Tuning an antibody against ribosomal protein bS6

The starting design is an antibody Fv that sits against a helix, a neighboring strand and a short loop of bS6, a small ribosomal subunit protein from the Patescibacteria group. All structures and effects here come from computational prediction, and none has been confirmed by experiment.

Target: MNRNYELVVILDPELKAEEQEKLLSKIKKQIAEAEGAIAEAKELGKKELAYPIRKKKAGIFYVFNFSLTSEKAASLEQKLRMEEQVLRFLLVVKETPLDKKEGDKGGK

Starting design: VH: QITLKESGPTLVKPTQTLTLTCTFSGFSMTDSNFRLSWIRQPPGKALEWLALIDSDGKVHNNPSLKSRLTVTKDTSKNQVVLTMTNMDPVDTATYYCARVGVISGLLYWGQGTLVTVSS VL: DIQMTQSPSSLSTSVGDRVTITCRASQGVDEALAWYQQKPGKAPKLLIYEASLLESGVASRFSGSGSGTDFTFTISSLQPEDVATYFCQQRDSRPYTFGQGTKLEIK

In silico complex, binder last:
């Protein structure tokens, strides 16, 4: 039932570090409440966007890798849409081929 | 590339005021995620967290050193300055500045500068 | 202030051995726990953050676990370059205190 997910979160580039911490803690708590196990969390920093989002030309990027059931991943996605300070997120299933390398962190 | 470097005197007499400057590149203190910490380590002893300054210039000092510490920033020079008053031989330590990640802790450190307090 | 107590204070073991270092907080810190490696004359290097998450570029033989007050740092197979002092740091409450360190040597 569990699938491997990669969540890319793009935050408002004007958020202060403490505001980012609170938002990320909220996201991590939502994953934990869904009985997800975070395998990787990366702070990728501020990056220019290929196109503006809400008039922002940059965003602050984080990547999380974790396992959830597809039902709980859908619930997480719904909660993330409600986060005003999240400019964009991408929640992608990472399929495991028949080899043993699956569980890799997602690319960009 | 992110780099940090501490500079200032290596020898200070008891009761004098220590001033150290952290110079850095590869990030700006005007970035909303900017936070920078000062940490020290007496020779052969544990690391001690001293202070944190954020992008708004708000400072949090270690309460054990409260009135002795001042941390300021100069955004035009990308510099952060630590001032510590009334130095004592027990304050002899290597002093570090470090870039604080939002979730990563103390990710980038300067090389450190040894400050000796003696007569 | 939250006191961080590491055990053991020093450890001498062989290349290829599994190394375990523990860190205990005087009050709960959730997962806000980092592990650093420090070699003589060098600044600390972040290895593990949020108790169990590996920093980018850090070898997979390093791992961390725990939550609340009890934390474990593990080297699955000791390598010669792992000779260093290891520190934990809680990042839950200011001041962000460090453990006293564990000096790791090879026999």
């Amino acid at each position: 039932m569990n699938r491997n997910y990669e969540l890319v979160v793009i935050l408002d580039p004007e958020l202060k570090a403490e505001e980012q911490e609170k938002l990320l803690s909220k996201i991590k708590k939502q994953i934990a409440e869904a009985e997800g196990a975070i395998a990787e969390a990366k702070e990728l920093g501020k990056k220019e966007l290929a196109y503006p989002i809400r008039k922002k030309k940059a965003g602050i990027f984080y990547v999380f890798n974790f396992s959830l059931t597809s039902e709980k991943a859908a619930s997480l996605e719904q909660k993330l849409r409600m986060e005003e300070q999240v400019l964009r997120f991408l929640l992608v299933v990472k399929e495991t081929p028949l080899d043993k390398k699956e569980g890799d962190k997602g690319g960009k | 590339q992110i780099t940090l470097k501490e500079s200032g005197p290596t020898l200070v007499k008891p009761t004098q005021t220590l001033t150290l400057t952290c110079t850095f590149s590869g990030f700006s203190m005007t970035d909303s995620n900017f936070r920078l910490s000062w940490i020290r380590q007496p020779p052969g002893k544990a690391l001690e967290w001293l202070a944190l300054i954020d992008s708004d210039g708000k400072v949090h000092n270690n309460p054990s050193l409260k009135s002795r510490l001042t941390v300021t920033k100069d955004t035009s020079k990308n510099q952060v300055v630590l001032t510590m008053t009334n130095m004592d031989p027990v304050d002899t330590a290597t002093y570090y500045c470090a870039r604080v990640g939002v979730i990563s802790g103390l990710l980038y450190w300067g090389q450190g500068t040894l400050v000796t307090v003696s007569s | 202030d939250i006191q961080m107590t590491q055990s053991p204070s020093s450890l001498s073991t062989s290349v290829g051995d599994r190394v375990t270092i523990t860190c205990r907080a005087s009050q709960g810190v959730d997962e806000a726990l980092a592990w650093y490696q420090q070699k003589p004359g060098k600044a600390p290097k972040l290895l593990i953050y949020e108790a169990s998450l590996l920093e980018s570029g850090v070898a997979s033989r390093f791992s961390g676990s725990g939550s609340g007050t009890d934390f474990t740092f593990t080297i699955s197979s000791l390598q010669p370059e792992d000779v260093a002092t290891y520190f934990c740091q809680q990042r839950d409450s200011r001041p962000y205190t460090f453990g006293q360190g564990t000096k790791l040597e090879i026999k």

Residues are numbered sequentially along each chain. Heavy-chain V102, I103 and S104, in CDR-H3, span the target's helix and strand, and all hydrogen-bond to target E43. Heavy-chain S32 holds the target's loop, while salt bridges from the two chains reach target K16, E18, E21 and K28. Each mutant is made from, and compared with, the best design so far, called the baseline.

Problem: Heavy-chain V102 packs against target A17, Q20, E21, E43 and Y62. What does V102R do?

Solution: It is predicted to diminish binding. No reliable pose emerges, but arginine is probably too long for this enclosed spot, despite the glutamates nearby.

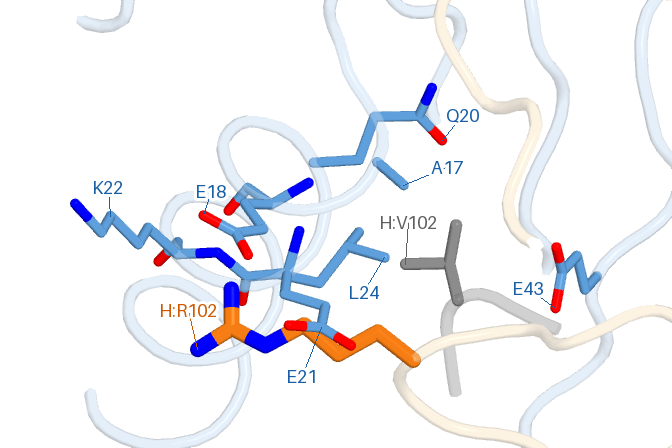
Heavy-chain V102R overlaid on the baseline pose near target A17, E21 and E43, with the old side chain gray, the new one orange and target residues blue. Only one of the repeated predictions is pictured each time, with dashes for its possible hydrogen bonds; the text follows the consensus of the predictions, so the two can differ.

Problem: How does heavy-chain V102K fare in the same niche between helix and strand?

Solution: This mutant is predicted to bind more weakly, and its placement is uncertain. Lysine, long and charged, likely cannot reproduce valine's compact packing.

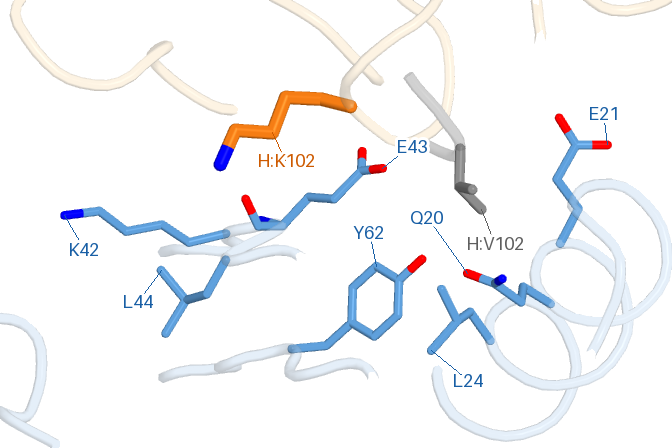
Heavy-chain V102K overlaid on the baseline pose near target E21, E43 and Y62.

Problem: Heavy-chain D31, in CDR-H1, has no consistent contact with the target. What happens with D31G?

Solution: Weaker binding is predicted, with no dependable pose. The baseline contacts do not explain this, though glycine may loosen the loop carrying heavy-chain S32.

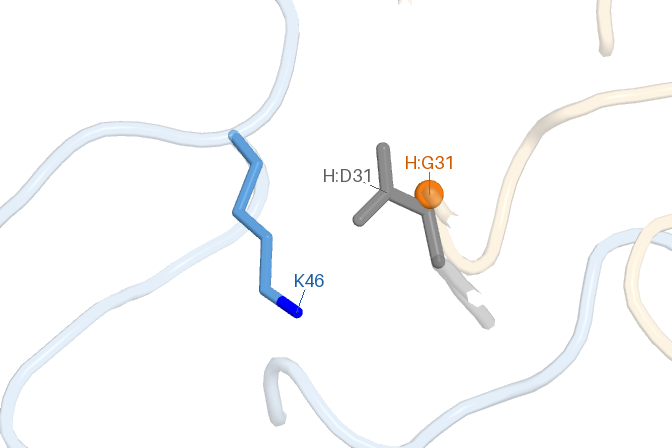
Heavy-chain D31G near target K46.

Problem: What if heavy-chain V102S replaces the valine lying against target A17 and Y62 with a small polar residue?

Solution: The mutation is predicted to diminish binding, and the complex is poorly defined. Since both longer and smaller replacements fall short, valine's size and nonpolar surface probably both matter.

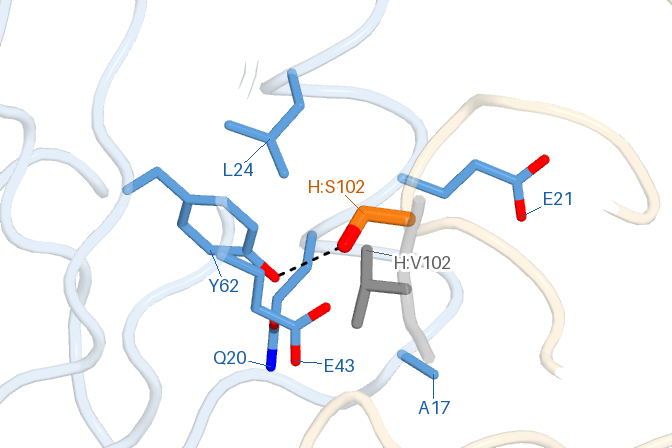
Heavy-chain V102S among target A17, Q20, E21 and Y62.

Problem: Light-chain R94, in CDR-L3, forms a salt bridge with target E18. What comes of R94Y?

Solution: It is predicted to boost binding and enters the baseline. Tyrosine hydrogen-bonds to target E18, while heavy-chain D56 stops packing against target K16. The stiffer side chain may hold the glutamate at less cost in flexibility than arginine. Some other modelled contacts also differ in this new baseline.

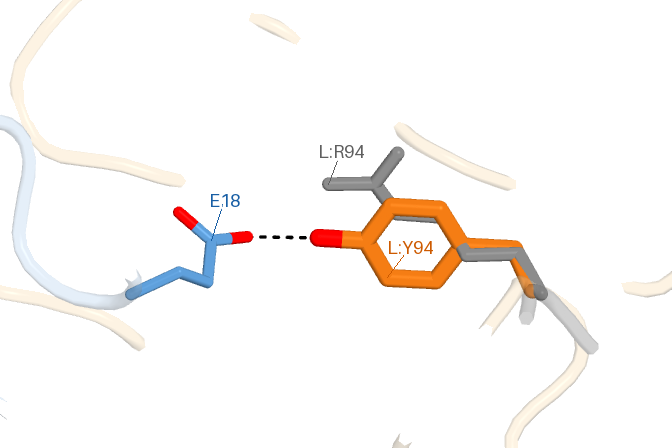
Light-chain R94Y beside target E18, with the previous binder overlaid on the new pose.

Problem: Heavy-chain V102 now rests on target A17, Q20 and E21. How does V102R behave in this setting?

Solution: The mutant is predicted to bind far more weakly and cannot be placed with confidence. A bulky charged group against the helix is again the likely trouble.

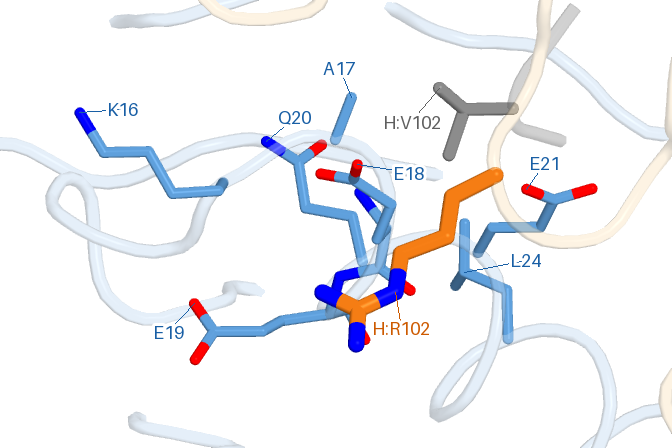
Heavy-chain V102R overlaid on the baseline pose near target A17, Q20 and E21.

Problem: Heavy-chain I103 contacts target A41, K42, Y62 and F64, with a backbone hydrogen bond to K28. What is the effect of I103L?

Solution: Predicted binding is essentially unchanged, so isoleucine stays. Leucine keeps those packing partners and adds target L24 and E43, but lacks the hydrogen bond. Heavy-chain V102 meanwhile trades target Q20 for L24. The site seems to accept either aliphatic shape.

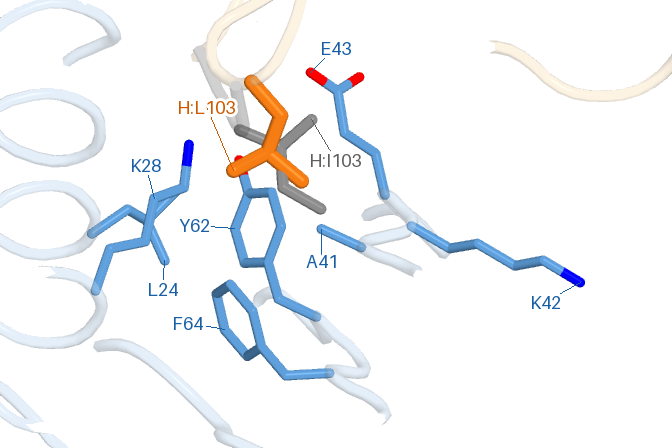
Heavy-chain I103L among target L24, A41, Y62 and F64.

Problem: What does heavy-chain I103Y do, bringing a ring to where isoleucine meets target A41, Y62 and F64?

Solution: It is predicted to diminish binding sharply, leaving no trustworthy pose. A hollow that fits isoleucine or leucine may be too tight for tyrosine and its polar tip.

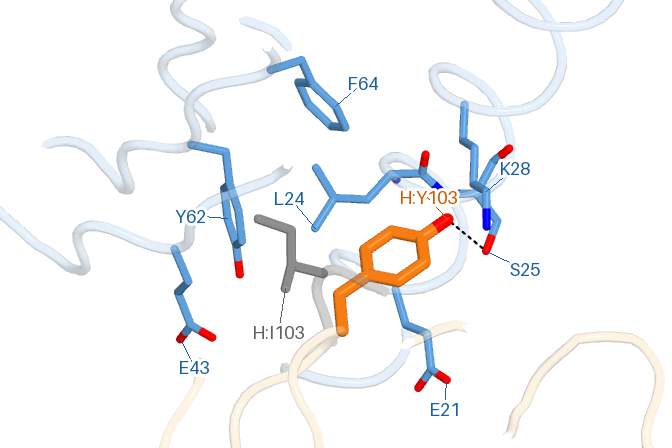
Heavy-chain I103Y near target L24, K28, Y62 and F64.

Problem: In this baseline, heavy-chain S32 only grazes target A17, Q20 and I60. How does S32D compare?

Solution: Much weaker binding is predicted, without a settled pose. Such light contacts hardly explain the drop, though aspartate may put an unwelcome charge beside the target's loop backbone and E14.

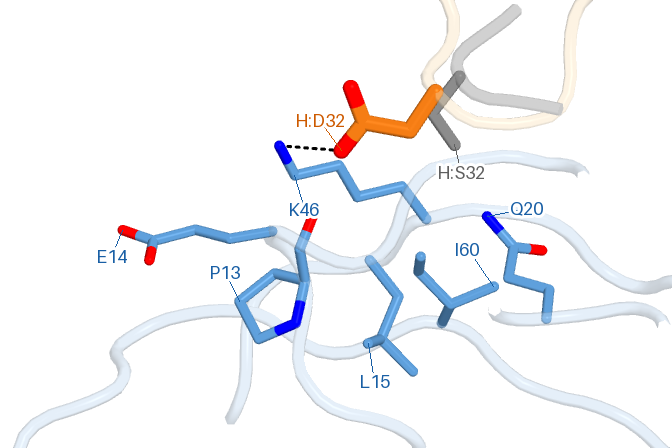
Heavy-chain S32D near target P13, E14, L15 and Q20.

Problem: Heavy-chain R35 leans on target A17 and forms a salt bridge with E21. What follows from R35N?

Solution: Predicted binding holds about level, and arginine is kept. Asparagine still touches target A17 but loses the salt bridge. A new hydrogen bond from light-chain Y96 to target E18 may compensate.

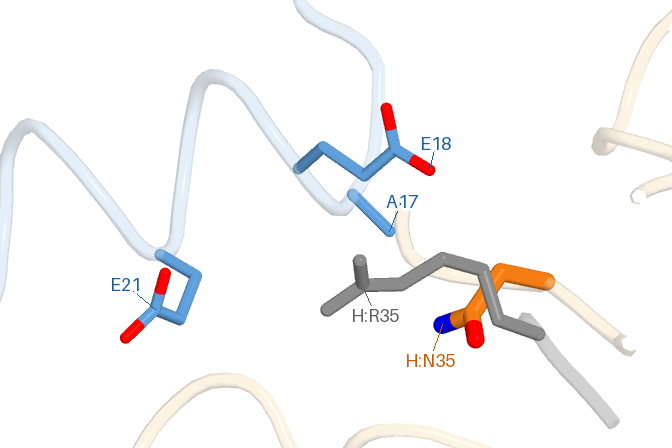
Heavy-chain R35N beside target A17, E18 and E21.

Problem: Light-chain Y49, a framework residue, just brushes target K28. What does Y49I do?

Solution: It makes little difference to predicted binding and is not adopted. Isoleucine finds no lasting contact, suggesting that the brush with the lysine contributes little.

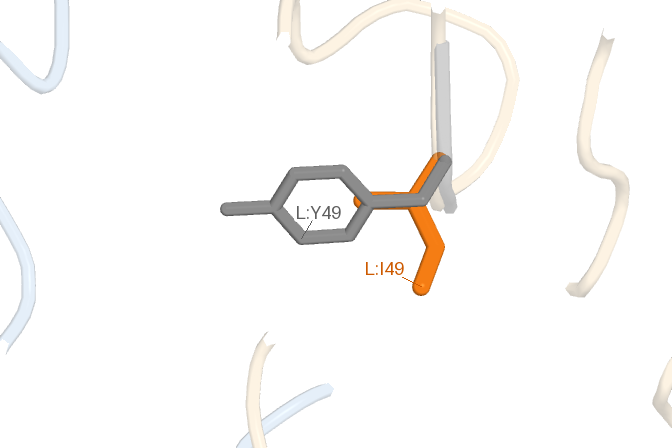
Light-chain Y49I, with the previous binder overlaid on the new pose and no target residue close enough to draw.

Problem: Light-chain Y94 hydrogen-bonds to target E18. How does Y94D fare?

Solution: This mutant is predicted to bind more weakly. Aspartate makes no stable contact, and heavy-chain V102 loses touch with target A17. Unlike arginine or tyrosine, aspartate is short and negative, so it probably repels the glutamate instead of bonding to it.

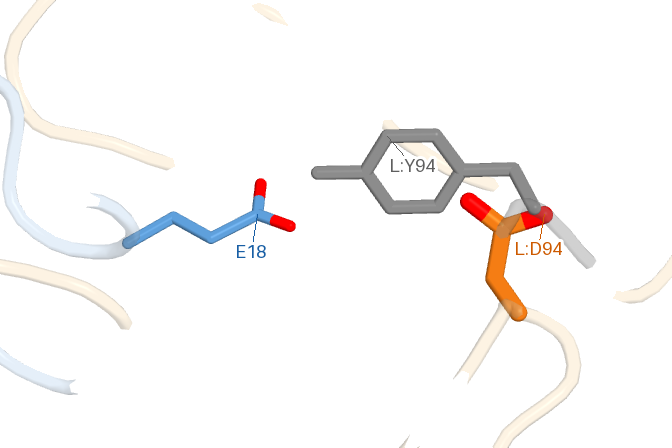
Light-chain Y94D near target E18.

Problem: With light-chain Y94 in place, what does heavy-chain V102K do where valine meets target A17, Q20 and E21?

Solution: It is predicted to diminish binding greatly, and the pose is unresolved. Like the other replacements here, it points to a need for a compact nonpolar side chain.

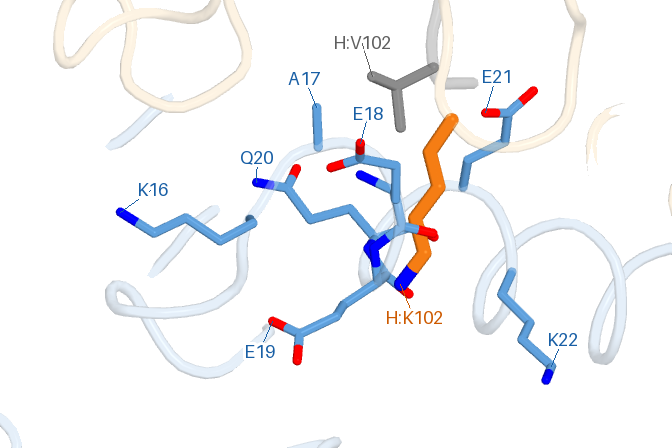
Heavy-chain V102K overlaid on the baseline pose near target A17, Q20 and E21.

Problem: Light-chain E31, in CDR-L1, has a salt bridge to target K29. What happens when E31D shortens it?

Solution: Predicted binding stays much the same, and glutamate remains. Aspartate has no regular partner, and heavy-chain V102 no longer packs against target A17. The salt bridge may be worth little, as is common for exposed charge pairs.

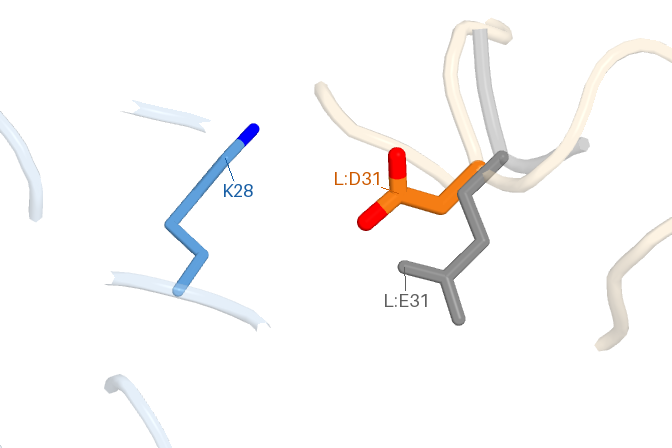
Light-chain E31D near target K28, with the previous binder overlaid on the new pose.

Problem: Light-chain S52, in CDR-L2, makes no sustained contact with the target. What is the effect of S52Y?

Solution: The mutant is predicted to bind more tightly and becomes the baseline. Tyrosine just reaches target I38 on the strand. It may cover a little nonpolar surface, but so faint a contact does not fully explain the gain.

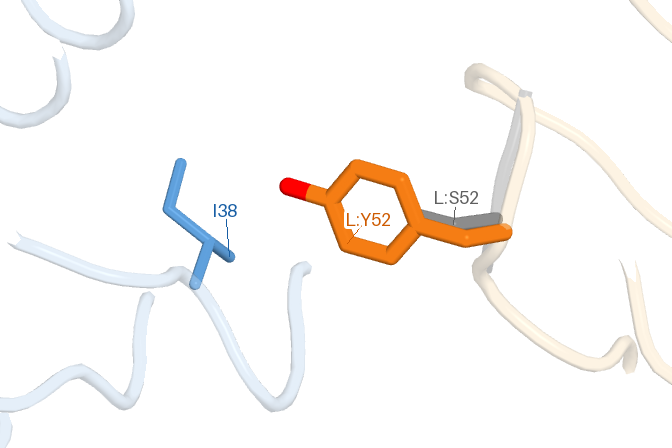
Light-chain S52Y near target I38, with the previous binder overlaid on the new pose.

Problem: Light-chain A32, in CDR-L1, has no steady partner on the target. What does A32K do?

Solution: It is predicted to boost binding and is carried forward. Lysine hydrogen-bonds to target S25, and heavy-chain R35 gains a salt bridge to target E18. The longer side chain probably crosses a gap to the helix that alanine cannot.

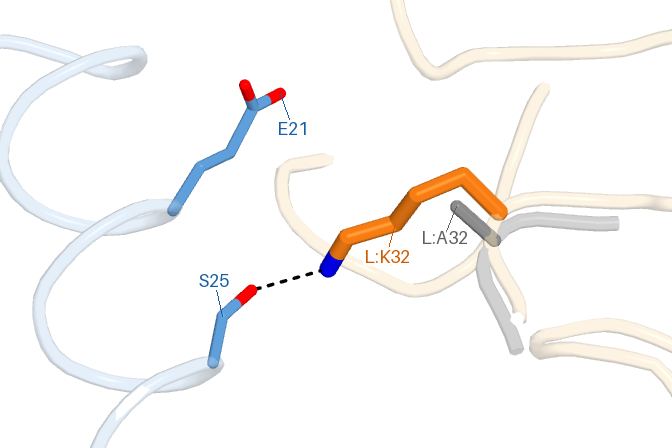
Light-chain A32K beside target E21 and S25.

The best design of the series carries light-chain A32K+S52Y+R94Y and an unchanged heavy chain. It is predicted to bind far more tightly than the start, with moderate confidence in the modelled interface.

Final design: VH: QITLKESGPTLVKPTQTLTLTCTFSGFSMTDSNFRLSWIRQPPGKALEWLALIDSDGKVHNNPSLKSRLTVTKDTSKNQVVLTMTNMDPVDTATYYCARVGVISGLLYWGQGTLVTVSS VL: DIQMTQSPSSLSTSVGDRVTITCRASQGVDEKLAWYQQKPGKAPKLLIYEAYLLESGVASRFSGSGSGTDFTFTISSLQPEDVATYFCQQRDSYPYTFGQGTKLEIK

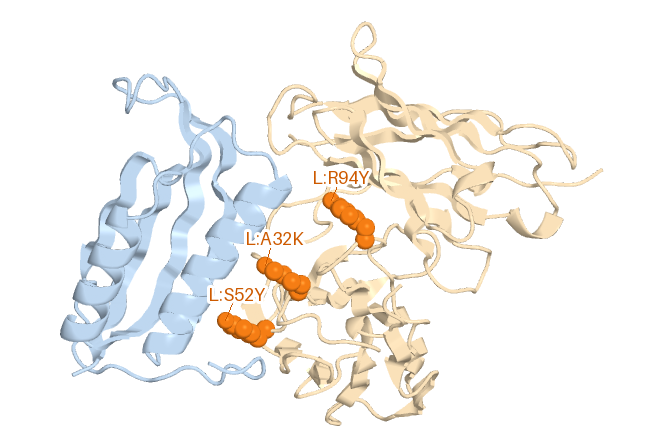
The final complex, with the target pale blue, the binder pale orange and the side chains of light-chain A32K+S52Y+R94Y as orange spheres.

Against this target, the predictions favor a snug aliphatic center between helix and strand: valine at heavy-chain 102 and isoleucine or leucine at 103, with their loop hydrogen-bonded to target E43. Beside the target's loop, they favor keeping the small, neutral heavy-chain S32 and its neighbor D31, which pairs with target K46 in the final model.

Around that center, they favor side chains long enough to donate hydrogen bonds to the helix: tyrosine at light-chain 94 for target E18, and lysine at light-chain 32 for target S25. Tyrosine is also preferred at light-chain 52, for less clear reasons. Heavy-chain 35 and light-chain 31 and 49 each tolerate the one replacement tried. The choices to avoid are long positive residues or serine at heavy-chain 102, tyrosine at heavy-chain 103, glycine at heavy-chain 31, and aspartate at heavy-chain 32 or light-chain 94.